Interviewer: How does a nanobody grip a largely helical surface where greasy side chains lie beside polar and charged groups? That is the problem posed by this sterol-binding domain protein from Caldivirga.

The target sequence is: MDLRYLSMSTSNDPYALIEAKVKEAEKLLSNVKGVKVFQFKGNDYEPFYVMVNNGSLTINKGIHSNPTLTIQVSGDVLAKLLNGQMDPVQAYLSGLIRLSGDLMEAMTLVSLITH

The starting nanobody is: QVQLQESGGGLVQPGGSLRLSCAASGSTSSIFAIGWYRQVPGKERELVATIYGNGGTSFADSARGRFTISRGNAKNTVYLQMNNLKPEDTAVYYCWSFIFSESAEQTWGQGTQVTVSS

Co-folded model of the target and the binder:
């Protein structure tokens, strides 16, 4: 058994990182109207989604049936974004983030992953 | 479509400060992100700082804690305040903007030289 597969600690777990940011992200999203669903998918973590409901955030494991925006991104890249170690626009332009769905919600995504 | 003009570069001693300005004109209401890259001759441009339409900011590790980025009252001017400058900050600084569209449009200014030397 190779212990190197355990290098993805809880400090680099994208789900845990977003969960820790929920209160800060709600400040930036207080003016978001309606329900928006941001689905995160990658090859190296369990899929999860963030639901924004009139400025309130919940985070849920799994795949939502009708996400507003789907973000395809590896766990390592997403952790760097959430830890402020990588710029989200630069990551997108470099092909590290792939988006599908309602691209008009991209600024809300920036609010979820930066401050 | 969008045009960017930098100013404020110059020669400064180590430990000094400079404030760079970037004036944006044209279709500025569509700007998703605006910020600063820098380039040392023979090397690739590197990100320094970004400010987003929602007011959020992002910094490279080399800039964090020493530089700040802000918008002017008119919203069409972005400032990079550089404090505690070091010789390794010597570079051409480019204002850069990004419009989030199908083609992911980027716009670059002409650049302003910053030289940190005693």
């Amino acid at each position: 058994m190779d212990l190197r597969y355990l290098s993805m600690s809880t400090s680099n777990d994208p789900y845990a990182l977003i969960e820790a940011k929920v209160k800060e992200a709600e400040k930036l999203l207080s003016n978001v109207k309606g329900v928006k669903v941001f689905q995160f998918k990658g090859n190296d973590y369990e899929p999860f989604y963030v639901m924004v409901n009139n400025g309130s955030l919940t985070i849920n494991k799994g795949i939502h049936s009708n996400p507003t925006l789907t973000i395809q991104v590896s766990g390592d890249v997403l952790a760097k974004l959430l830890n402020g170690q990588m710029d989200p626009v630069q990551a997108y332009l470099s092909g590290l983030i792939r988006l599908s769905g309602d691209l008009m919600e991209a600024m809300t995504l920036v609010s979820l992953i930066t401050h | 479509q969008v045009q960017l003009q930098e100013s404020g570069g110059g020669l400064v001693q180590p430990g000094g400060s400079l404030r760079l300005s970037c004036a944006a004109s044209g279709s500025t209401s569509s700007i998703f992100a605006i910020g600063w890259y820098r380039q040392v001759p023979g090397k690739e441009r590197e990100l320094v700082a970004t400010i987003y339409g929602n007011g959020g900011t992002s910094f490279a590790d080399s800039a964090r804690g020493r530089f700040t980025i802000s918008r002017g009252n008119a919203k069409n001017t972005v400032y990079l305040q550089m404090n505690n400058l070091k010789p390794e900050d010597t570079a051409v600084y480019y204002c850069w903007s990004f419009i989030f569209s199908e083609s992911a449009e980027q716009t670059w200014g002409q650049g302003t030289q910053v030289t940190v030397s005693s």

Designer: Every structure and binding effect here is a prediction from modelled interfaces, not a measurement. Numbering runs sequentially along each chain, without an antibody scheme.

Interviewer: Does W96L, in CDR3, enhance affinity over the starting design?

Designer: No, predicted affinity is comparable. Tryptophan rests on target Val89, while leucine only grazes target Leu93. New contacts elsewhere, including binder Ala104 against target Tyr92, may compensate. The start remains the running best.

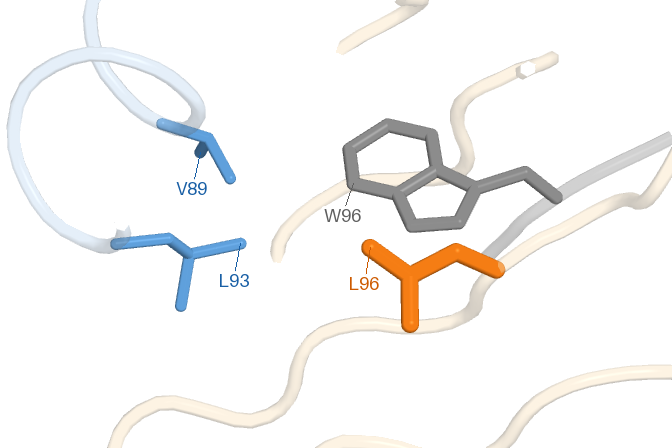
W96L beside target Val89 and Leu93, with the old side chain gray, the new one orange and target residues blue. Only one of the repeated predictions is pictured each time, with dashes for its possible hydrogen bonds; only those that persist from model to model count as bonds in the text.

Interviewer: Does N54S, in CDR2, retain less affinity than the running best?

Designer: No, it is predicted to retain about the same. Serine keeps asparagine's contact with target Met107 but drops its hydrogen bond to target Ser111, suggesting that bond adds little.

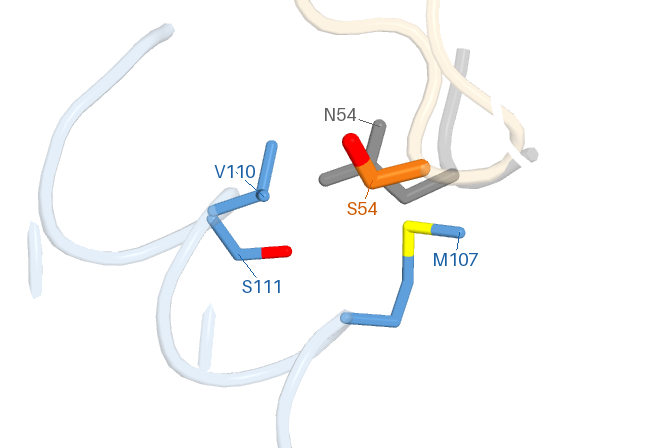
N54S beside target Met107, Val110 and Ser111.

Interviewer: Tell me whether S58D, also in CDR2, affects binding.

Designer: It seems to: predicted binding weakens. Serine hydrogen-bonds to target Asp87, whereas aspartate brings a second negative charge close, probably repelling it. Binder Thr50 and Arg64 also lose hydrogen bonds to the target.

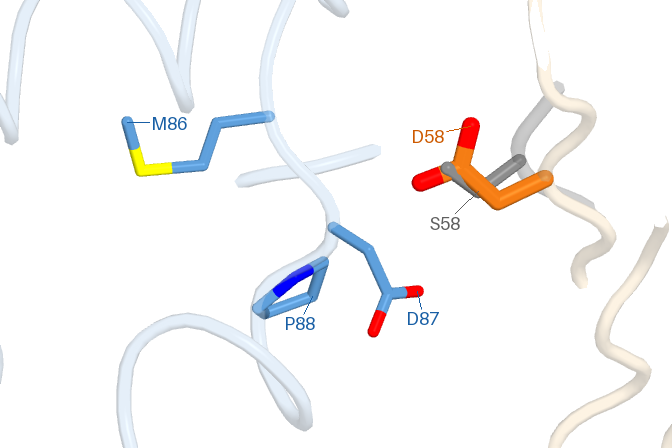
S58D beside target Met86, Asp87 and Pro88.

Interviewer: Does F98Y, in CDR3, show enhanced affinity?

Designer: No, computed affinity is greatly diminished. The ring keeps target Val89 and Leu93 but loses target Tyr92. The added hydroxyl may be costly to bury in such greasy surroundings.

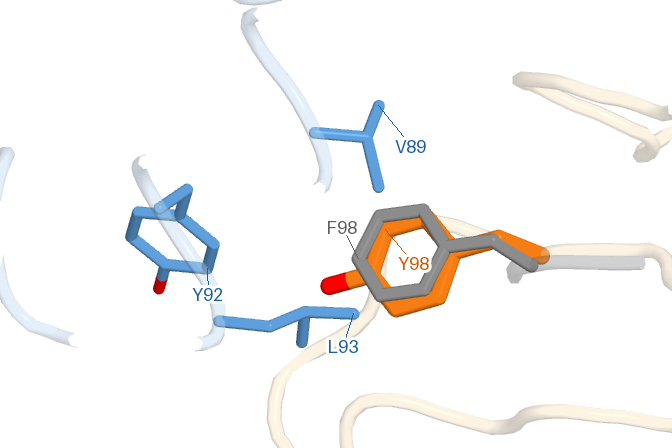
F98Y beside target Val89, Tyr92 and Leu93.

Interviewer: Does the CDR1 replacement F32I leave less affinity?

Designer: Yes, less is predicted. Phenylalanine spans target Val89, Ala106, Met107 and Val110. Isoleucine is hydrophobic too but misses both valines, so reach and shape appear to matter.

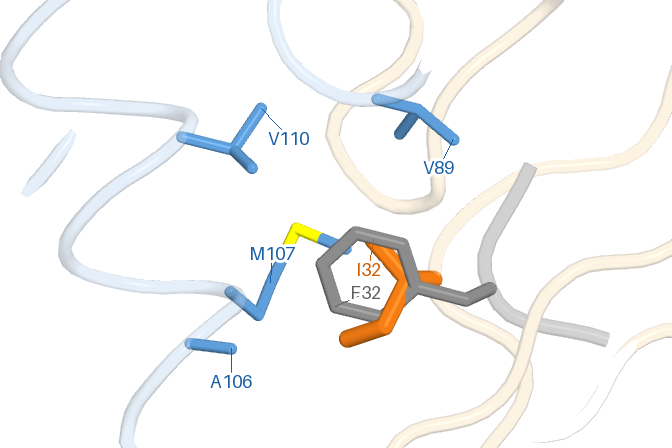
F32I beside target Val89, Ala106, Met107 and Val110.

Interviewer: Does Y52K, in CDR2, affect binding?

Designer: It seems to: modelled binding weakens. Lysine turns tyrosine's hydrogen bond with target Asp87 into a salt bridge but gives up target Pro88, and binder Leu47 and Thr50 lose hold of that aspartate. The charge pair apparently cannot repay those losses.

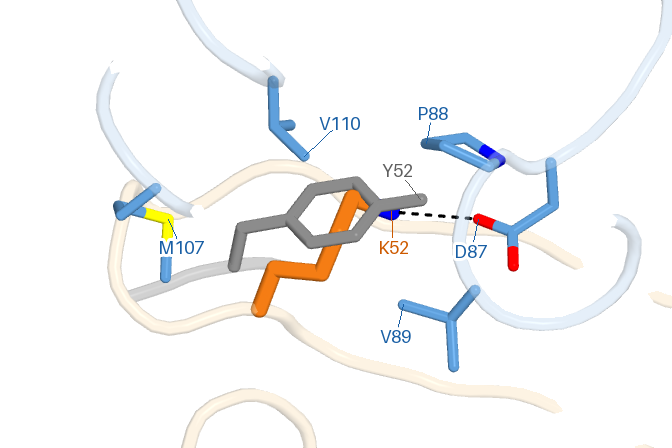
Y52K beside target Asp87, Pro88, Val89 and Val110.

Interviewer: Is affinity enhanced with F32V?

Designer: No, it is predicted to fall sharply. The design has no reliable bound arrangement, so its contacts can't be read. Valine is plausibly too short to cover the phenylalanine's patch.

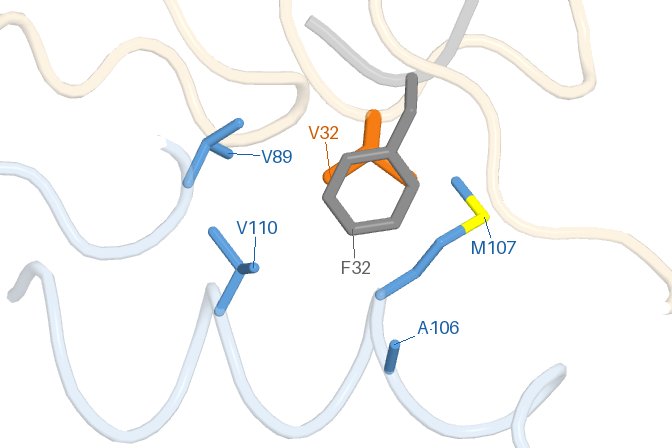
F32V with target Val89, Ala106, Met107 and Val110.

Interviewer: Does G53S, in CDR2, retain less affinity?

Designer: No, about the same is expected. Serine, like glycine, only brushes target Met107, so little changes at this spot.

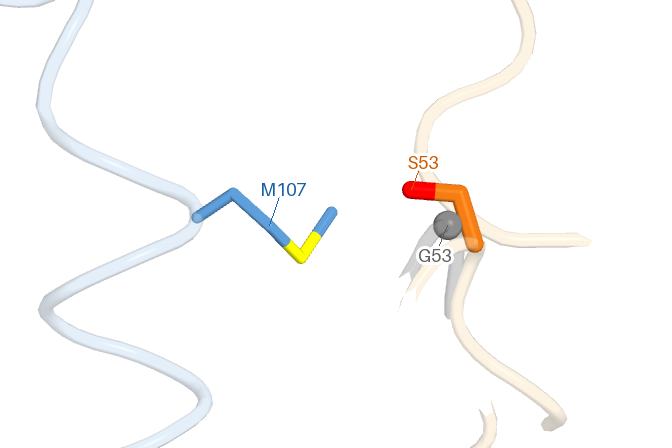
G53S beside target Met107.

Interviewer: Tell me whether A33G, in CDR1, affects binding.

Designer: It seems to: predicted binding weakens. Alanine just reaches target Val89, and glycine makes no lasting contact. So small a loss hardly explains the result, though glycine may also loosen the loop.

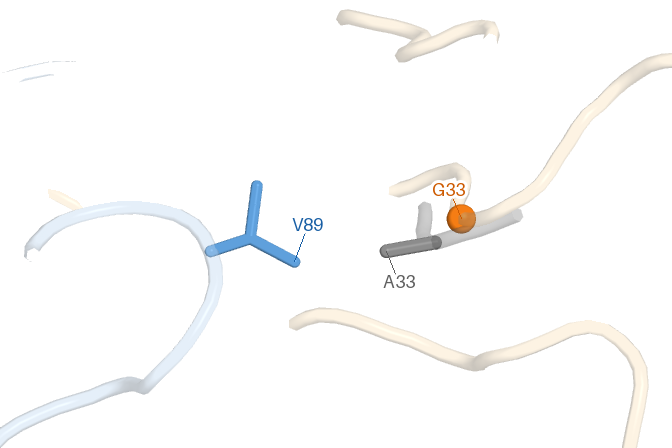
A33G beside target Val89.

Interviewer: Does Y52N enhance affinity over the running best?

Designer: No, modelled affinity is diminished. Tyrosine bonds to target Asp87 and lies against target Pro88, Val89 and Val110, while asparagine merely skims the last. Binder Thr50 and Ser58 lose their bonds to that aspartate too, suggesting the ring supports its neighbours.

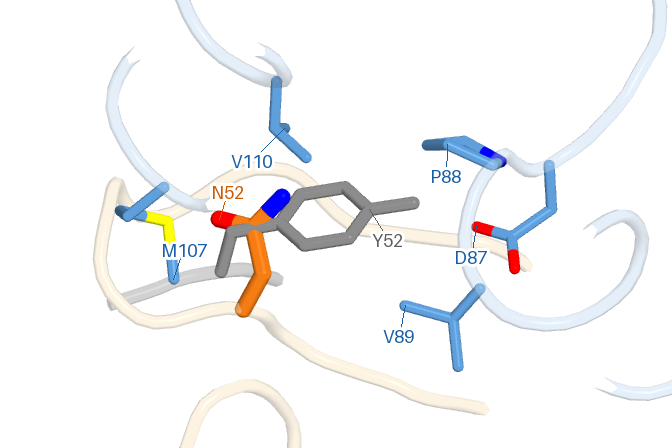
Y52N beside target Asp87, Pro88, Val89 and Val110.

Interviewer: Does the S58I design hold less affinity?

Designer: No, it is predicted to hold about the same. Isoleucine gives up the hydrogen bond to target Asp87 but nestles against target Asp87, Pro88 and Thr114, which looks like an even trade.

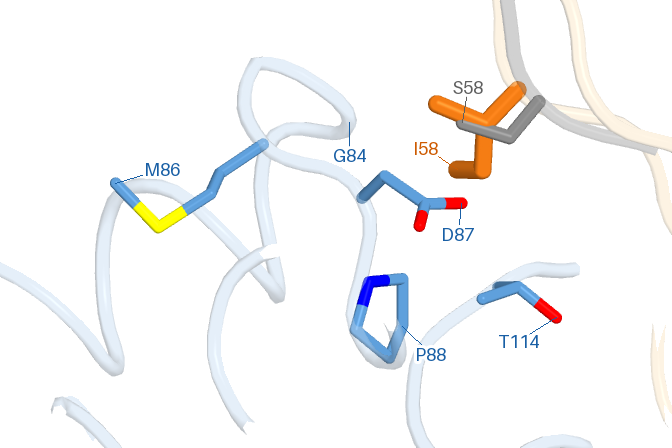
S58I beside target Asp87, Pro88 and Thr114.

Interviewer: Does F32K change how the nanobody binds?

Designer: It seems to: predicted binding weakens greatly, and no trustworthy placement emerges. Putting a charge where the ring meets hydrophobic target residues probably costs both packing and hydration.

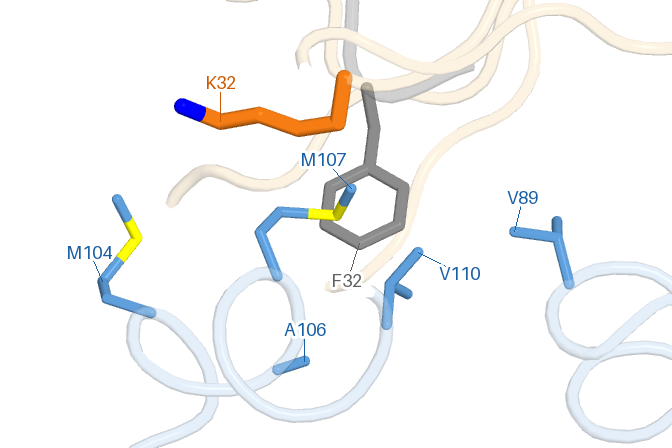
F32K with target Val89, Ala106, Met107 and Val110.

Interviewer: Does G53Q show enhanced affinity?

Designer: No, computed affinity is comparable. Glutamine leans on target Met107, which glycine scarcely reaches, but the extra contact brings no evident benefit.

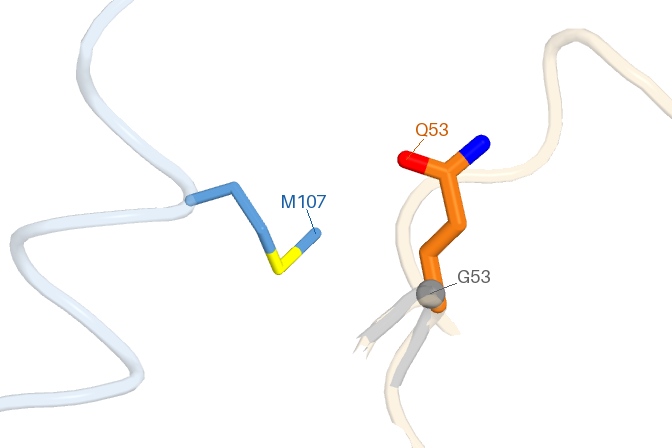
G53Q beside target Met107.

Interviewer: Does S58A retain less affinity?

Designer: Yes, it is predicted to retain less. Alanine cannot make serine's hydrogen bond to target Asp87, and binder Thr50 loses its own. Unlike isoleucine, alanine seems too small to compensate through packing.

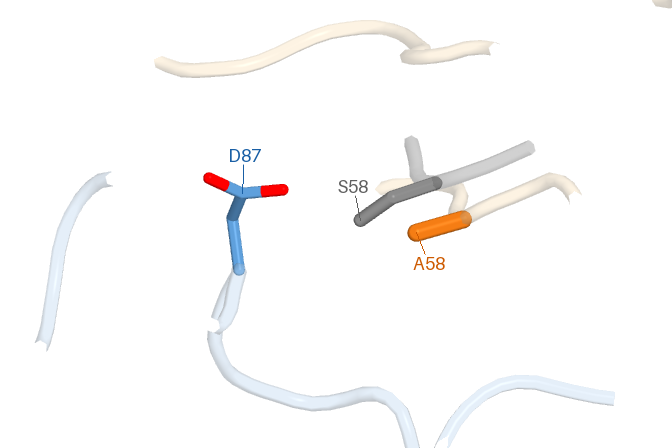
S58A beside target Asp87.

Interviewer: Tell me whether N54Y affects binding.

Designer: It seems to: predicted binding improves. Tyrosine keeps target Met107, adds packing against target Leu28, Val110 and Ser111, and hydrogen-bonds to target Thr114 in place of that serine. Binder Tyr52 now reaches the threonine too. A broad ring with a polar tip likely suits this mixed surface. N54Y is carried forward as the running best.

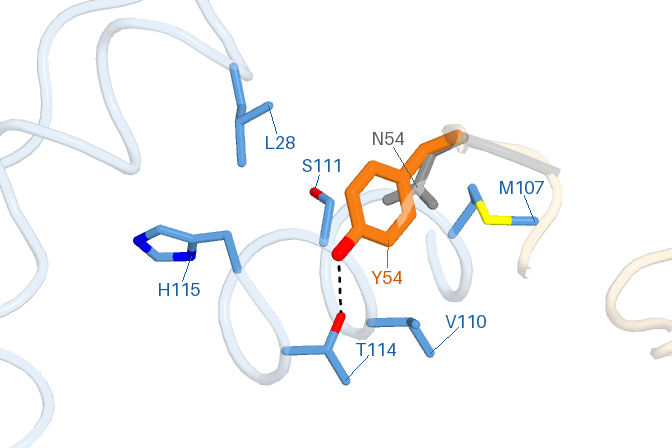
N54Y beside target Leu28, Met107, Val110, Ser111 and Thr114.

Interviewer: Does adding F32T enhance affinity over that design?

Designer: No, expected affinity is greatly diminished. Threonine loses target Val89 and Ala106 and only grazes target Met107 and Val110, while binder Tyr52 and Tyr54 each shed some packing. A small polar side chain seems a poor substitute for the ring.

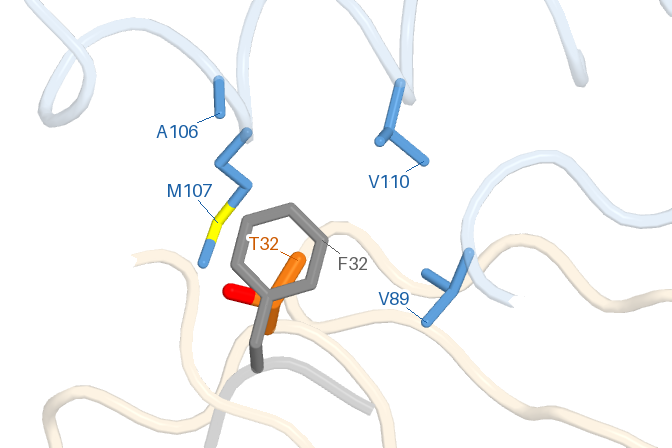
F32T beside target Val89, Ala106, Met107 and Val110.

Interviewer: Does A33F retain less affinity than the running best?

Designer: Yes, far less is predicted. There is no dependable complex to explain it, but a bulky ring may not fit where alanine sits near target Val89.

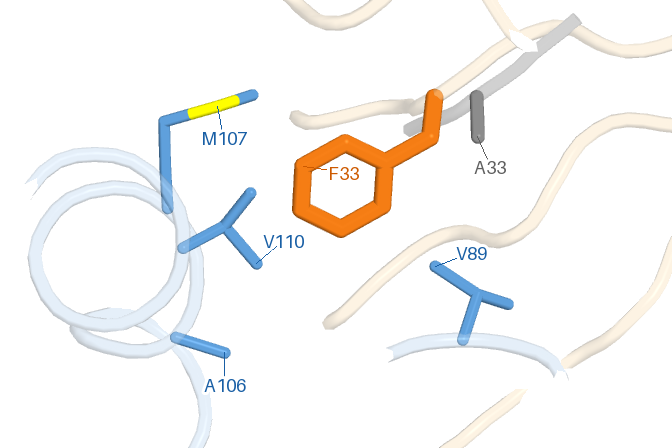
A33F with target Val89, Ala106, Met107 and Val110.

Interviewer: Tell me whether adding S58N affects binding.

Designer: It seems to: modelled binding improves. Serine's hydrogen bond to target Asp87 gives way to one from asparagine to the backbone of target Met86. The longer, neutral amide may meet this loop with better geometry. S58N is kept.

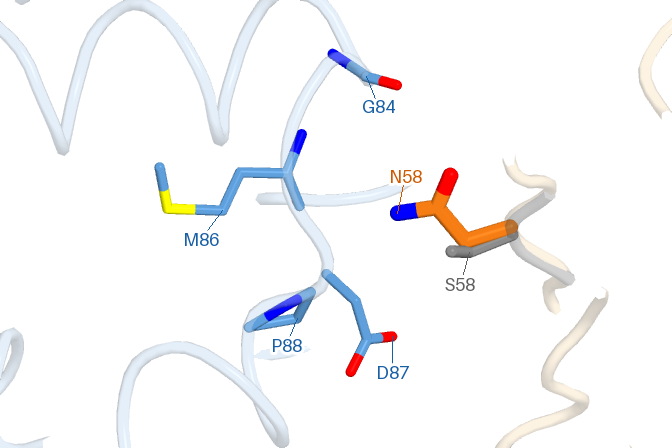
S58N beside target Gly84, Met86, Asp87 and Pro88.

Interviewer: Which design is best overall?

Designer: N54Y/S58N, which is predicted to bind far better than the start, with a confidently modelled interface.

Its sequence is: QVQLQESGGGLVQPGGSLRLSCAASGSTSSIFAIGWYRQVPGKERELVATIYGYGGTNFADSARGRFTISRGNAKNTVYLQMNNLKPEDTAVYYCWSFIFSESAEQTWGQGTQVTVSS

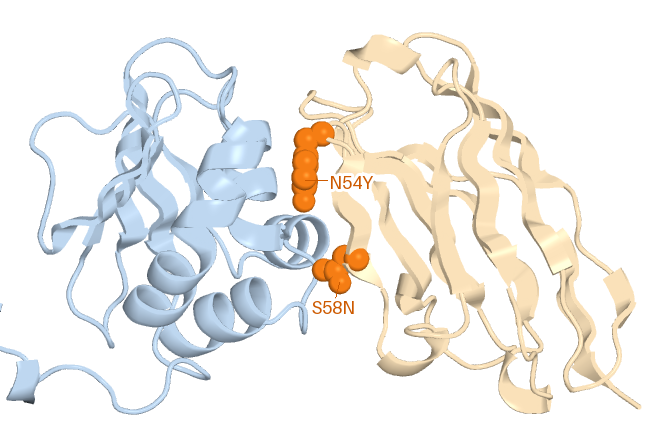
The whole N54Y/S58N complex, with the target pale blue, the binder pale orange and the changed side chains as orange spheres.

Interviewer: So what does this target want from a binder?

Designer: The predictions favor aromatic rings across its hydrophobic helices. Binder Phe32 covers target Val89, Ala106, Met107 and Val110, binder Phe98 meets target Val89, Tyr92 and Leu93, and binder Tyr52 and Tyr54 combine packing with hydrogen bonds. Binder Phe100 also lies against the target, though no replacement tests it. Beside the loop bearing target Asp87, a neutral hydrogen-bonding side chain is favored at binder position 58, with asparagine best in the Tyr54 design.

Within the binder, positions 53 and 96 tolerate the replacements tried, while position 33 favors alanine over both glycine and phenylalanine. The predictions argue against giving up the rings at 32 and 52, adding a hydroxyl at 98, and placing either a negative charge or a bare methyl group at 58.